Designing a nanobody against a Caulobacter DUF3768 protein

A tyrosine on a target loop, flanked by an asparagine and a glutamine, marks one side of this site, which continues across neighbouring strands. The target is a DUF3768 domain-containing protein from an unclassified Caulobacter, possibly just one domain of it. All structures and binding outcomes here are computed, and none is measured.

Target sequence: MALTRRVAAVAQLNDEHRAYPGPGWVLSAGVEALGAERRAAITLAVKAYDAFGVDADPIGERSFGAFEAAGCRLVWVIEYYDLNYQHGSLNPGDPRVTRRLLKVMLAEEYRPGVRR

Starting nanobody: QVQLQESGGGLVQAGGSLRLSCAASGSISSNYPMGWYRQAPGKEREFVAGIVPGGGTGYADSVKGRFTISRDNAKNTVYLQMNSLKPEDTAVYYCAVVSPDSIGGNLFSVSNAAYWGQGTQVTVSS

The two are predicted to dock like this:
Amino acid sequence: MALTRRVAAVAQLNDEHRAYPGPGWVLSAGVEALGAERRAAITLAVKAYDAFGVDADPIGERSFGAFEAAGCRLVWVIEYYDLNYQHGSLNPGDPRVTRRLLKVMLAEEYRPGVRR
Amino acid sequence: QVQLQESGGGLVQAGGSLRLSCAASGSISSNYPMGWYRQAPGKEREFVAGIVPGGGTGYADSVKGRFTISRDNAKNTVYLQMNSLKPEDTAVYYCAVVSPDSIGGNLFSVSNAAYWGQGTQVTVSS
Repeated sequence: MALTRRVAAVAQLNDEHRAYPGPGWVLSAGVEALGAERRAAITLAVKAYDAFGVDADPIGERSFGAFEAAGCRLVWVIEYYDLNYQHGSLNPGDPRVTRRLLKVMLAEEYRPGVRR
Repeated sequence: QVQLQESGGGLVQAGGSLRLSCAASGSISSNYPMGWYRQAPGKEREFVAGIVPGGGTGYADSVKGRFTISRDNAKNTVYLQMNSLKPEDTAVYYCAVVSPDSIGGNLFSVSNAAYWGQGTQVTVSS
């Protein structure tokens, strides 16, 4: 099925991006303020995240996770941008036209669908 | 406290080059997206170039191919190399830290900038 193959390609790229912290990762102001030790623990927890299931990841893209680490309630999210970071990617399964940013933030900082 | 200081502006003839620097001080880490913006008299401030952690870059269409953004993490400094300058590039140029908390949309929109520098004037004469 073409749709299933596209979702699998997106999920594989998201797994690859999450596996290598640093390039294309952005920590929120709240996470940055926690200090180096707690930030490192949070980074490892994002890298190790595996709580994907039908309820948590119904589309199967593995682009989001809510978790607890270092005494904080947190989320991570992968956003798909065009090559200039000005629009969403037209094809998140194609890295030639997609820039990924993985954002890690405190759960209280996460406001999906609201732009500030 | 976050502090940004732009330098490198000045007067240059059309076709010339300038290199702008933005030195970040205080608690800013290399984990923040950063951008260059400009504002010509009587116009709204607009995006010019941006850089994300890990080195990915983006450019406004009007400067693509002529301007290059780069970052030196050891110096906590972002640069804008401006080549083939045109009179239309005349503006005050601002460095900004982009809010890491923003979700979706245009990453480098003016509304996503959390901290601004004081600006440096670039004037391109014909």

Numbering runs sequentially along each chain, without an antibody scheme. Substitutions are always in the binder, and each candidate is built on and compared with the best design so far.

1. What's the likely effect of S102→N? Result: Likely no real change in binding. This CDR3 residue hydrogen-bonds to target K103 through its backbone, which either small polar residue can do. Binder P100 loses contact with target S28, apparently at little cost. The starting design stays.

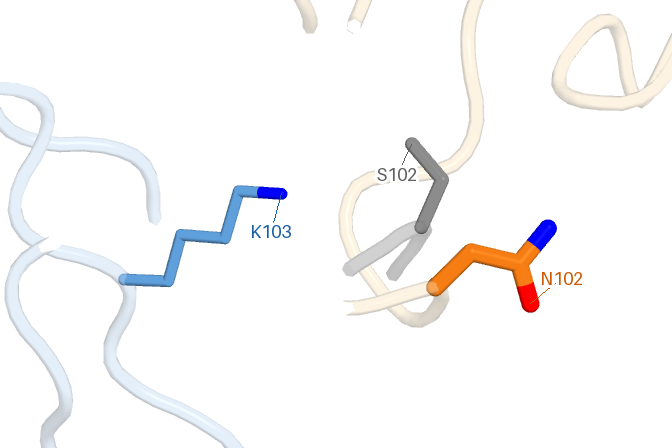
S102→N beside target K103, with the old side chain gray, the new one orange and target residues blue. Only one of the repeated predictions is pictured each time, with dashes for its possible hydrogen bonds; the text follows the consensus of the predictions, so the two can differ.

2. What is the expected binding outcome of P100→K/D101→E? Result: Probably diminished binding. In CDR3, P100 rests on target S28 and D101 lies near target E109. The candidate has no reliable modelled pose, so its contacts cannot explain the loss. It is dropped.

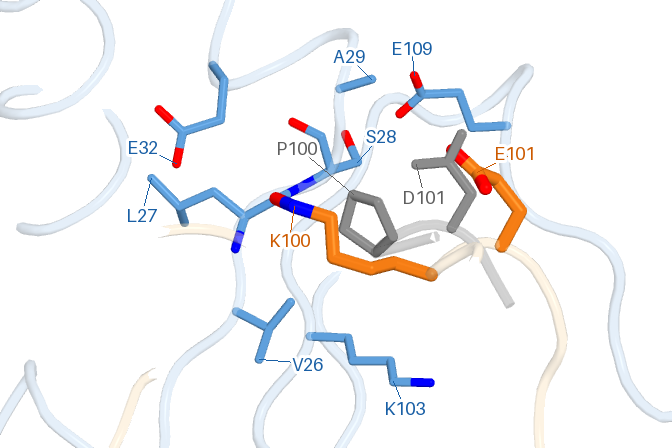
P100→K/D101→E near target S28, K103 and E109.

3. How does T57→K/D101→E affect the thermodynamic favourability of binding? Result: It is predicted to rise. CDR2 position 57 keeps its backbone hydrogen bond to target R99. The longer E101 packs against target S28 and E109 and hydrogen-bonds to the backbone of target A29, while binder P100 gains a backbone bond to target K103. The extra reach may help, though neither substitution is tested alone. Both are kept.

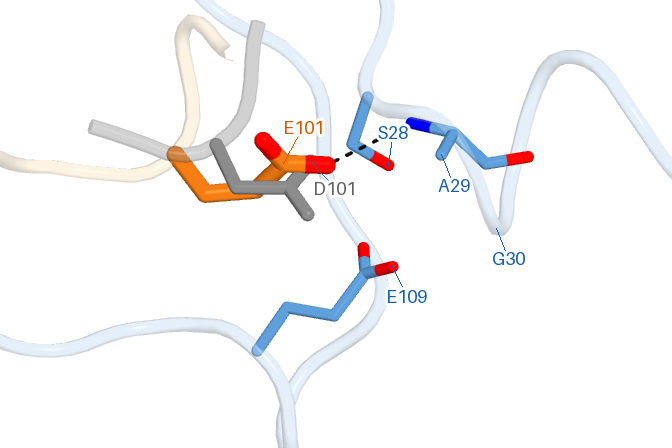
D101→E with target S28, A29 and E109.

4. Does K57→P/E101→D compromise binding? Result: Yes, the prediction is weaker. P57 preserves the backbone bond to target R99, and binder G56 adds another, but the shorter D101 only grazes target M105, E109 and R111. Lost packing or proline's stiffening of CDR2 could be responsible. Neither is kept.

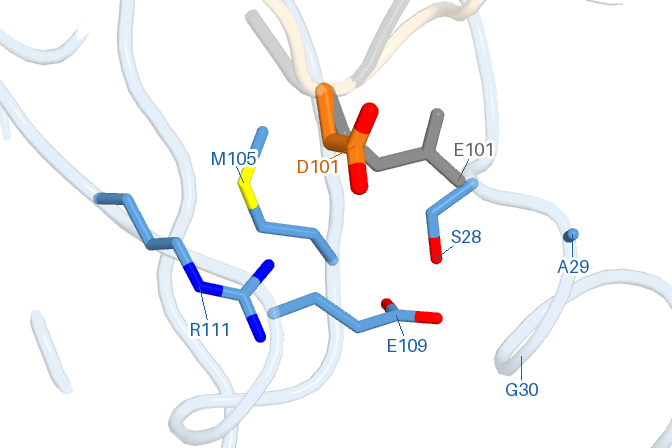
E101→D near target M105, E109 and R111.

5. What's the likely effect of G104→M/L107→W? Result: Likely a large loss in binding. In CDR3, G104 bonds through its backbone to target E79, and L107 nestles against target Y81, Y85 and L101. Added bulk may crowd these spots, but no dependable pose emerges to confirm it. Both are discarded.

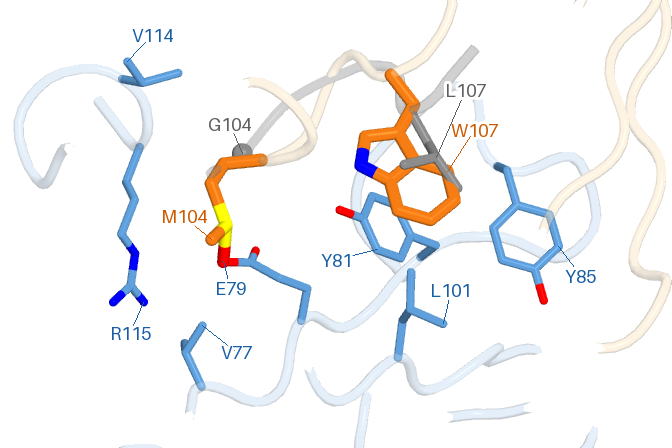
G104→M/L107→W with target E79, Y81, Y85 and L101.

6. What is the expected outcome of G104→M alone? Result: Probably diminished binding. Methionine reaches target R115 but gives up the bond to target E79, and binder S102 loses its bond to target K103. New contacts elsewhere apparently fail to compensate, so glycine stays. The steeper drop in candidate 5 suggests W107 does harm of its own.

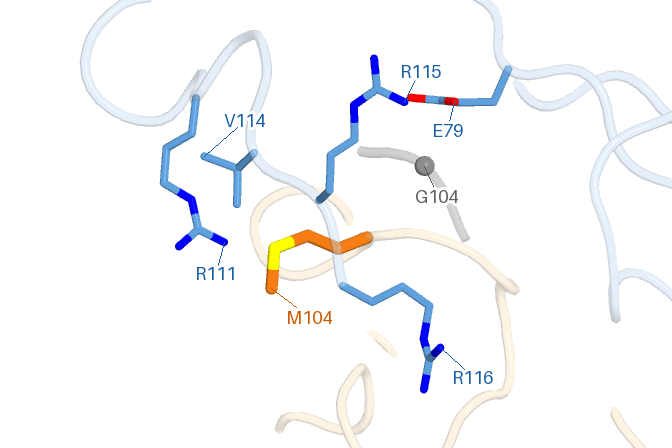
G104→M near target E79 and R115.

7. How does I103→W/L107→K affect the favourability of binding? Result: It is predicted to fall sharply. Binder I103 sits against target E79 and Y110, and L107 occupies a hydrophobic patch. Enlarging the first and charging the second could each disturb the fit, but without a trustworthy pose this remains a guess. Neither is kept.

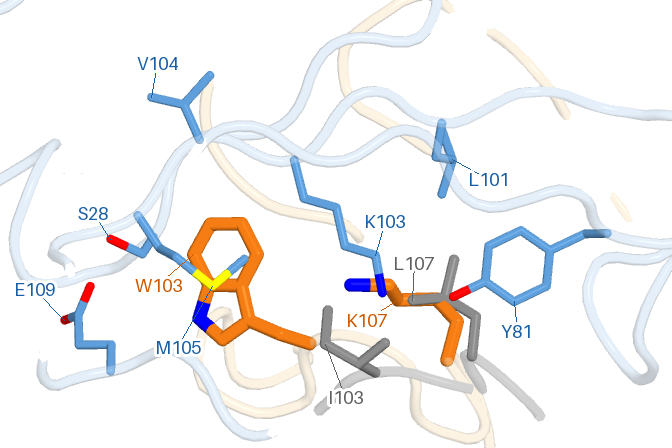
I103→W/L107→K laid onto the earlier design's pose, near target Y81, L101 and M105.

8. Does K57→Y/Y59→S/L107→W compromise binding? Result: Yes, severely, by prediction. The two CDR2 positions make backbone bonds to target R99 and N84 before the change, and afterwards the binder cannot be placed reliably. W107 again appears in a heavy loss, though it shares the blame here. The candidate is dropped.

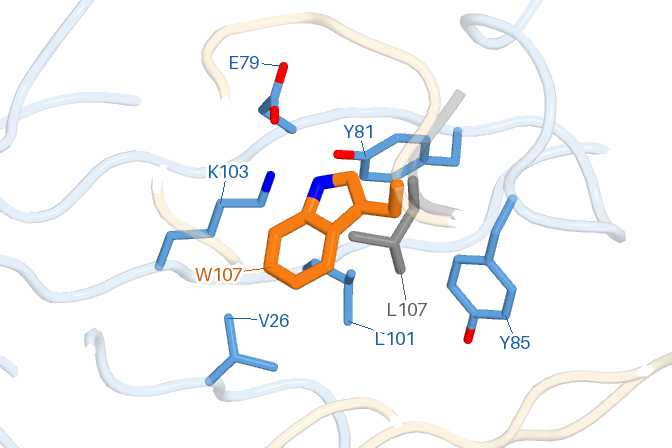
L107→W laid onto the earlier design's pose, with target Y81, Y85 and L101.

9. What's the likely effect of P100→I? Result: Likely a large gain in binding. Proline packs only against target V26, whereas isoleucine covers target V26, L27, S28 and K103 and keeps the backbone bond to K103. Binder E101 loses its bond to target A29, but it and binder I103 now pair with the backbone of target R111. A branched hydrophobic side chain seems to fill this surface better, and removing proline may let CDR3 settle. I100 is carried forward.

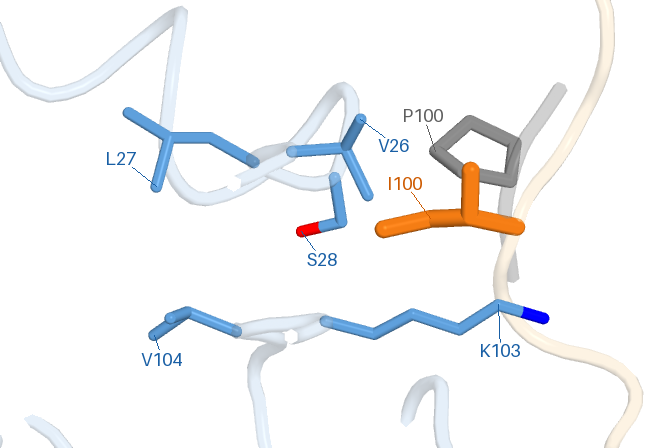
P100→I against target V26, L27, S28 and K103.

10. What is the expected binding outcome of E101→S? Result: Probably greatly diminished binding. Serine removes a like-charge pairing with target E109, hydrogen-bonds to that residue's backbone and keeps the bond to target R111, all of which looks favourable. It does lose glutamate's packing on target M105 and E109, but the contacts only partly explain so large a drop. E101 stays.

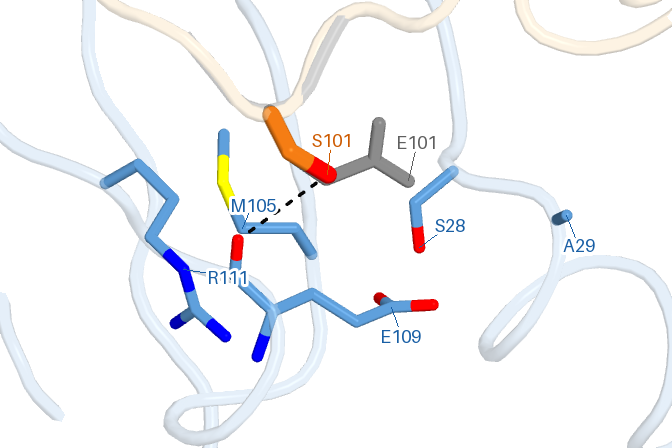
E101→S with target M105, E109 and R111.

11. How does N31→Y/F108→Y affect the favourability of binding? Result: It is predicted to go down. In CDR1, Y31 packs against target E32, which asparagine only brushes. In CDR3, Y108 lies on target Y85 just as phenylalanine does. These contacts do not account for the loss, and neither substitution is kept.

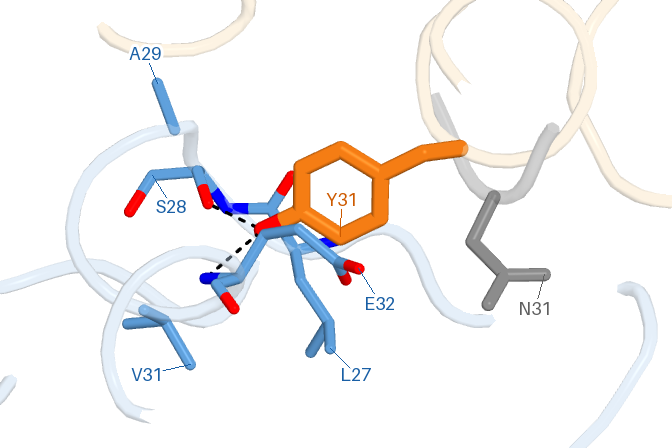
N31→Y near target L27, A29 and E32.

12. Does G56→D/I100→M/I103→L compromise binding? Result: Yes, a large loss is predicted. G56 in CDR2 hardly meets target Y85, but both isoleucines are well packed, with I103 against target E79, Y110 and P112. Shape may matter beyond hydrophobicity, although the uncertain pose leaves the new aspartate equally suspect. All are dropped.

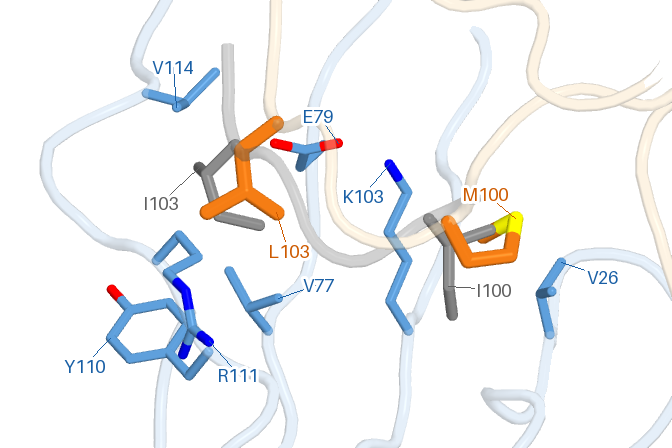
I100→M/I103→L with target V26, E79, K103 and Y110.

13. What's the likely effect of N106→Y/L107→M/F108→Y? Result: Likely a large loss in binding. This CDR3 stretch holds the target loop, with N106 on Q86 and both L107 and F108 on Y85. Changing it all at once leaves no credible pose and no identifiable culprit. The original stretch stays.

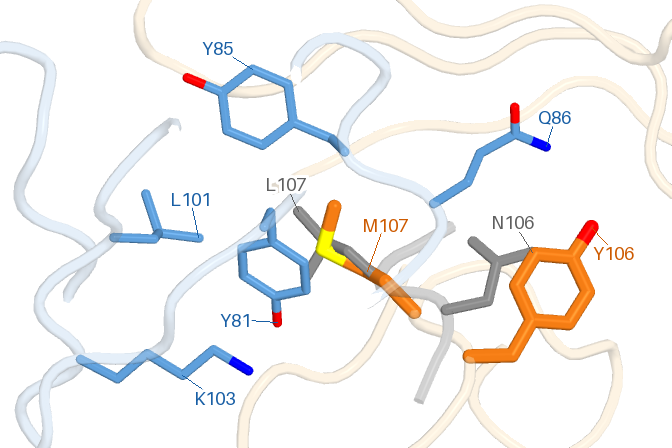
N106→Y/L107→M beside target Y81, Y85 and Q86.

14. What is the expected binding outcome of P33→Y/G56→F/K57→W? Result: Probably much weaker binding. P33 in CDR1 packs on target V26, while G56 and K57 only skim the target loop around Y85. The aromatic rings may be too bulky or may distort the binder's loops, but the pose is too uncertain to tell. None is kept.

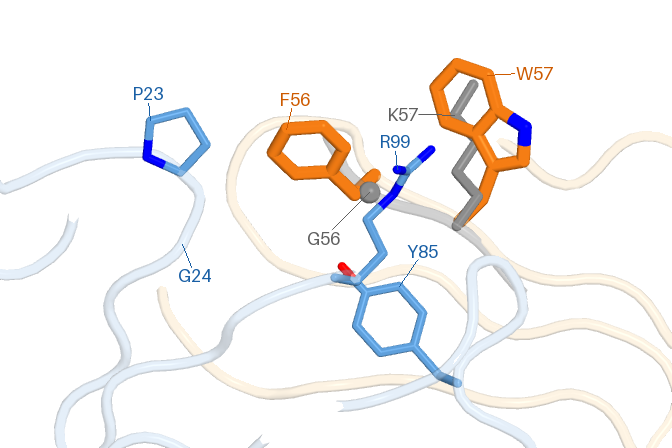
G56→F/K57→W near target P23, Y85 and R99.

15. How does N31→S/G104→F/N106→S affect the favourability of binding? Result: It is predicted to decline. F104 retains the backbone bond to target E79 and adds packing on target G113 and V114. S106 still meets target Q86, and S31 remains peripheral. Binder P33 loses contact with target V26, hinting at a shifted fit that the new packing cannot repay. The candidate is set aside.

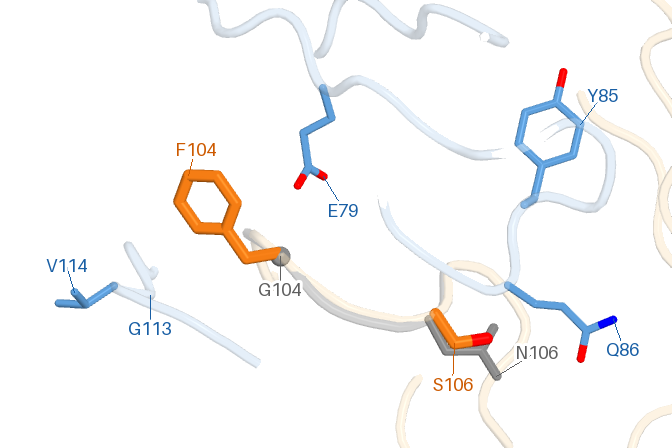
G104→F/N106→S with target E79, Q86, G113 and V114.

16. Does Y32→M/V52→L/Y59→R compromise binding? Result: No, it is a predicted improvement. In CDR1, M32 takes over tyrosine's packing on target S28 and A29. In CDR2, the longer L52 reaches target L101 as well as Y85, and R59 preserves the backbone bonds to target N84 and Q86. Fuller hydrophobic packing is a plausible reason, but no substitution is isolated here. All three are carried forward.

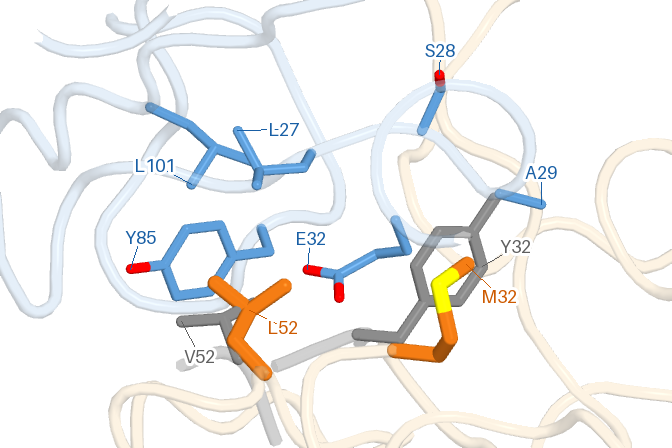
Y32→M/V52→L with target S28, A29, Y85 and L101.

17. What's the likely effect of E101→D? Result: Likely no real change in binding. Aspartate gives up packing on target S28 and M105, yet still touches target E109 and bonds to the backbone of target R111. Set beside the serine result, this suggests that an acidic group matters more than length in this setting, perhaps because basic target residues lie nearby. E101 stays.

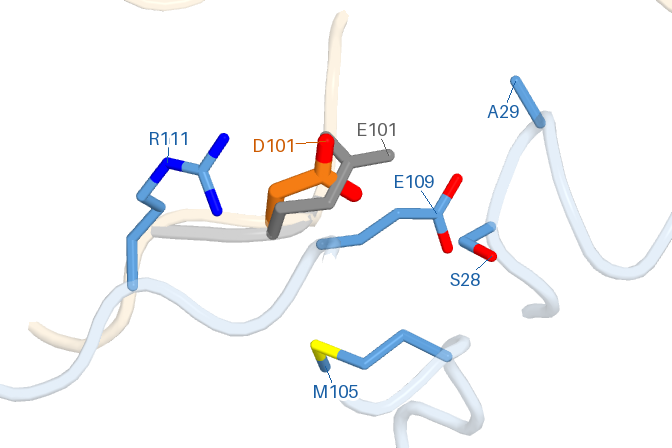
E101→D with target S28, M105, E109 and R111.

18. What is the expected binding outcome of M32→Y/E101→D? Result: Probably greatly diminished binding. Y32 packs on target A29 and E32 instead of S28 and A29, and binder N31 loses its hydrogen bond to target E32. D101 no longer packs on target E109 or bonds to target R111. Since aspartate alone is tolerated, the tyrosine appears responsible, at least alongside D101. Neither is kept.

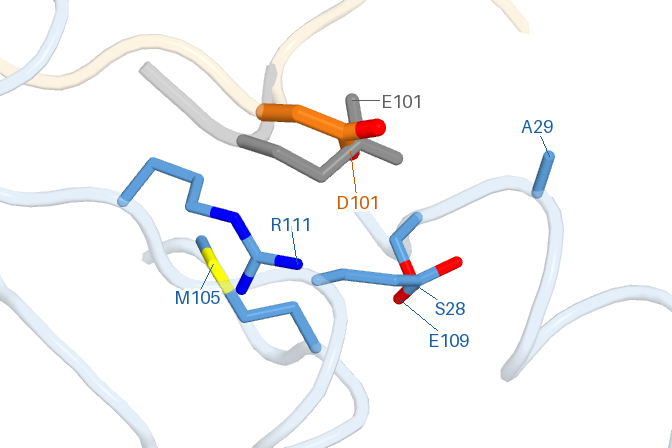
E101→D near target S28, E109 and R111.

The best design overall is candidate 16, which carries Y32→M/V52→L/T57→K/Y59→R/P100→I/D101→E. It is predicted to bind far better than the start, with a confidently modelled interface.

Final sequence: QVQLQESGGGLVQAGGSLRLSCAASGSISSNMPMGWYRQAPGKEREFVAGILPGGGKGRADSVKGRFTISRDNAKNTVYLQMNSLKPEDTAVYYCAVVSIESIGGNLFSVSNAAYWGQGTQVTVSS

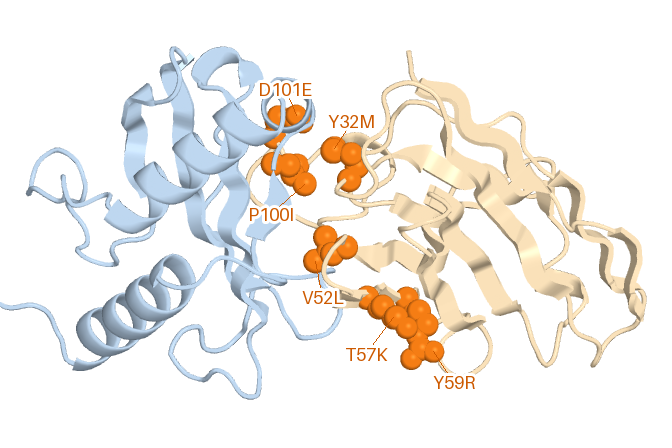
The final complex, with the target pale blue, the binder pale orange and the side chains that differ from the start as orange spheres.

What does this target want from a binder? The predictions favour an interface carried by CDR3. The clearest preference is for a branched hydrophobic residue, isoleucine, at binder position 100, covering target V26, L27, S28 and K103. Position 101 favours glutamate, or aspartate in the final setting, despite the nearby target E109. Binder residues 100 to 104 supply backbone bonds to target K103, R111 and E79, with serine or asparagine acceptable at 102, and I103 and G104 best left in place.

Around target Y85, the predictions favour hydrophobic packing from binder L52, L107 and F108, with backbone bonds from position 59 to target N84 and Q86. In CDR1, they favour M32 and P33 against target S28, A29 and V26.

They disfavour serine at binder position 101, bulk at 104, and tyrosine at 32 together with D101. Every candidate that replaces L107, or crowds aromatic rings into positions 33, 56 and 57, also fares badly, although those substitutions are only tested in combination.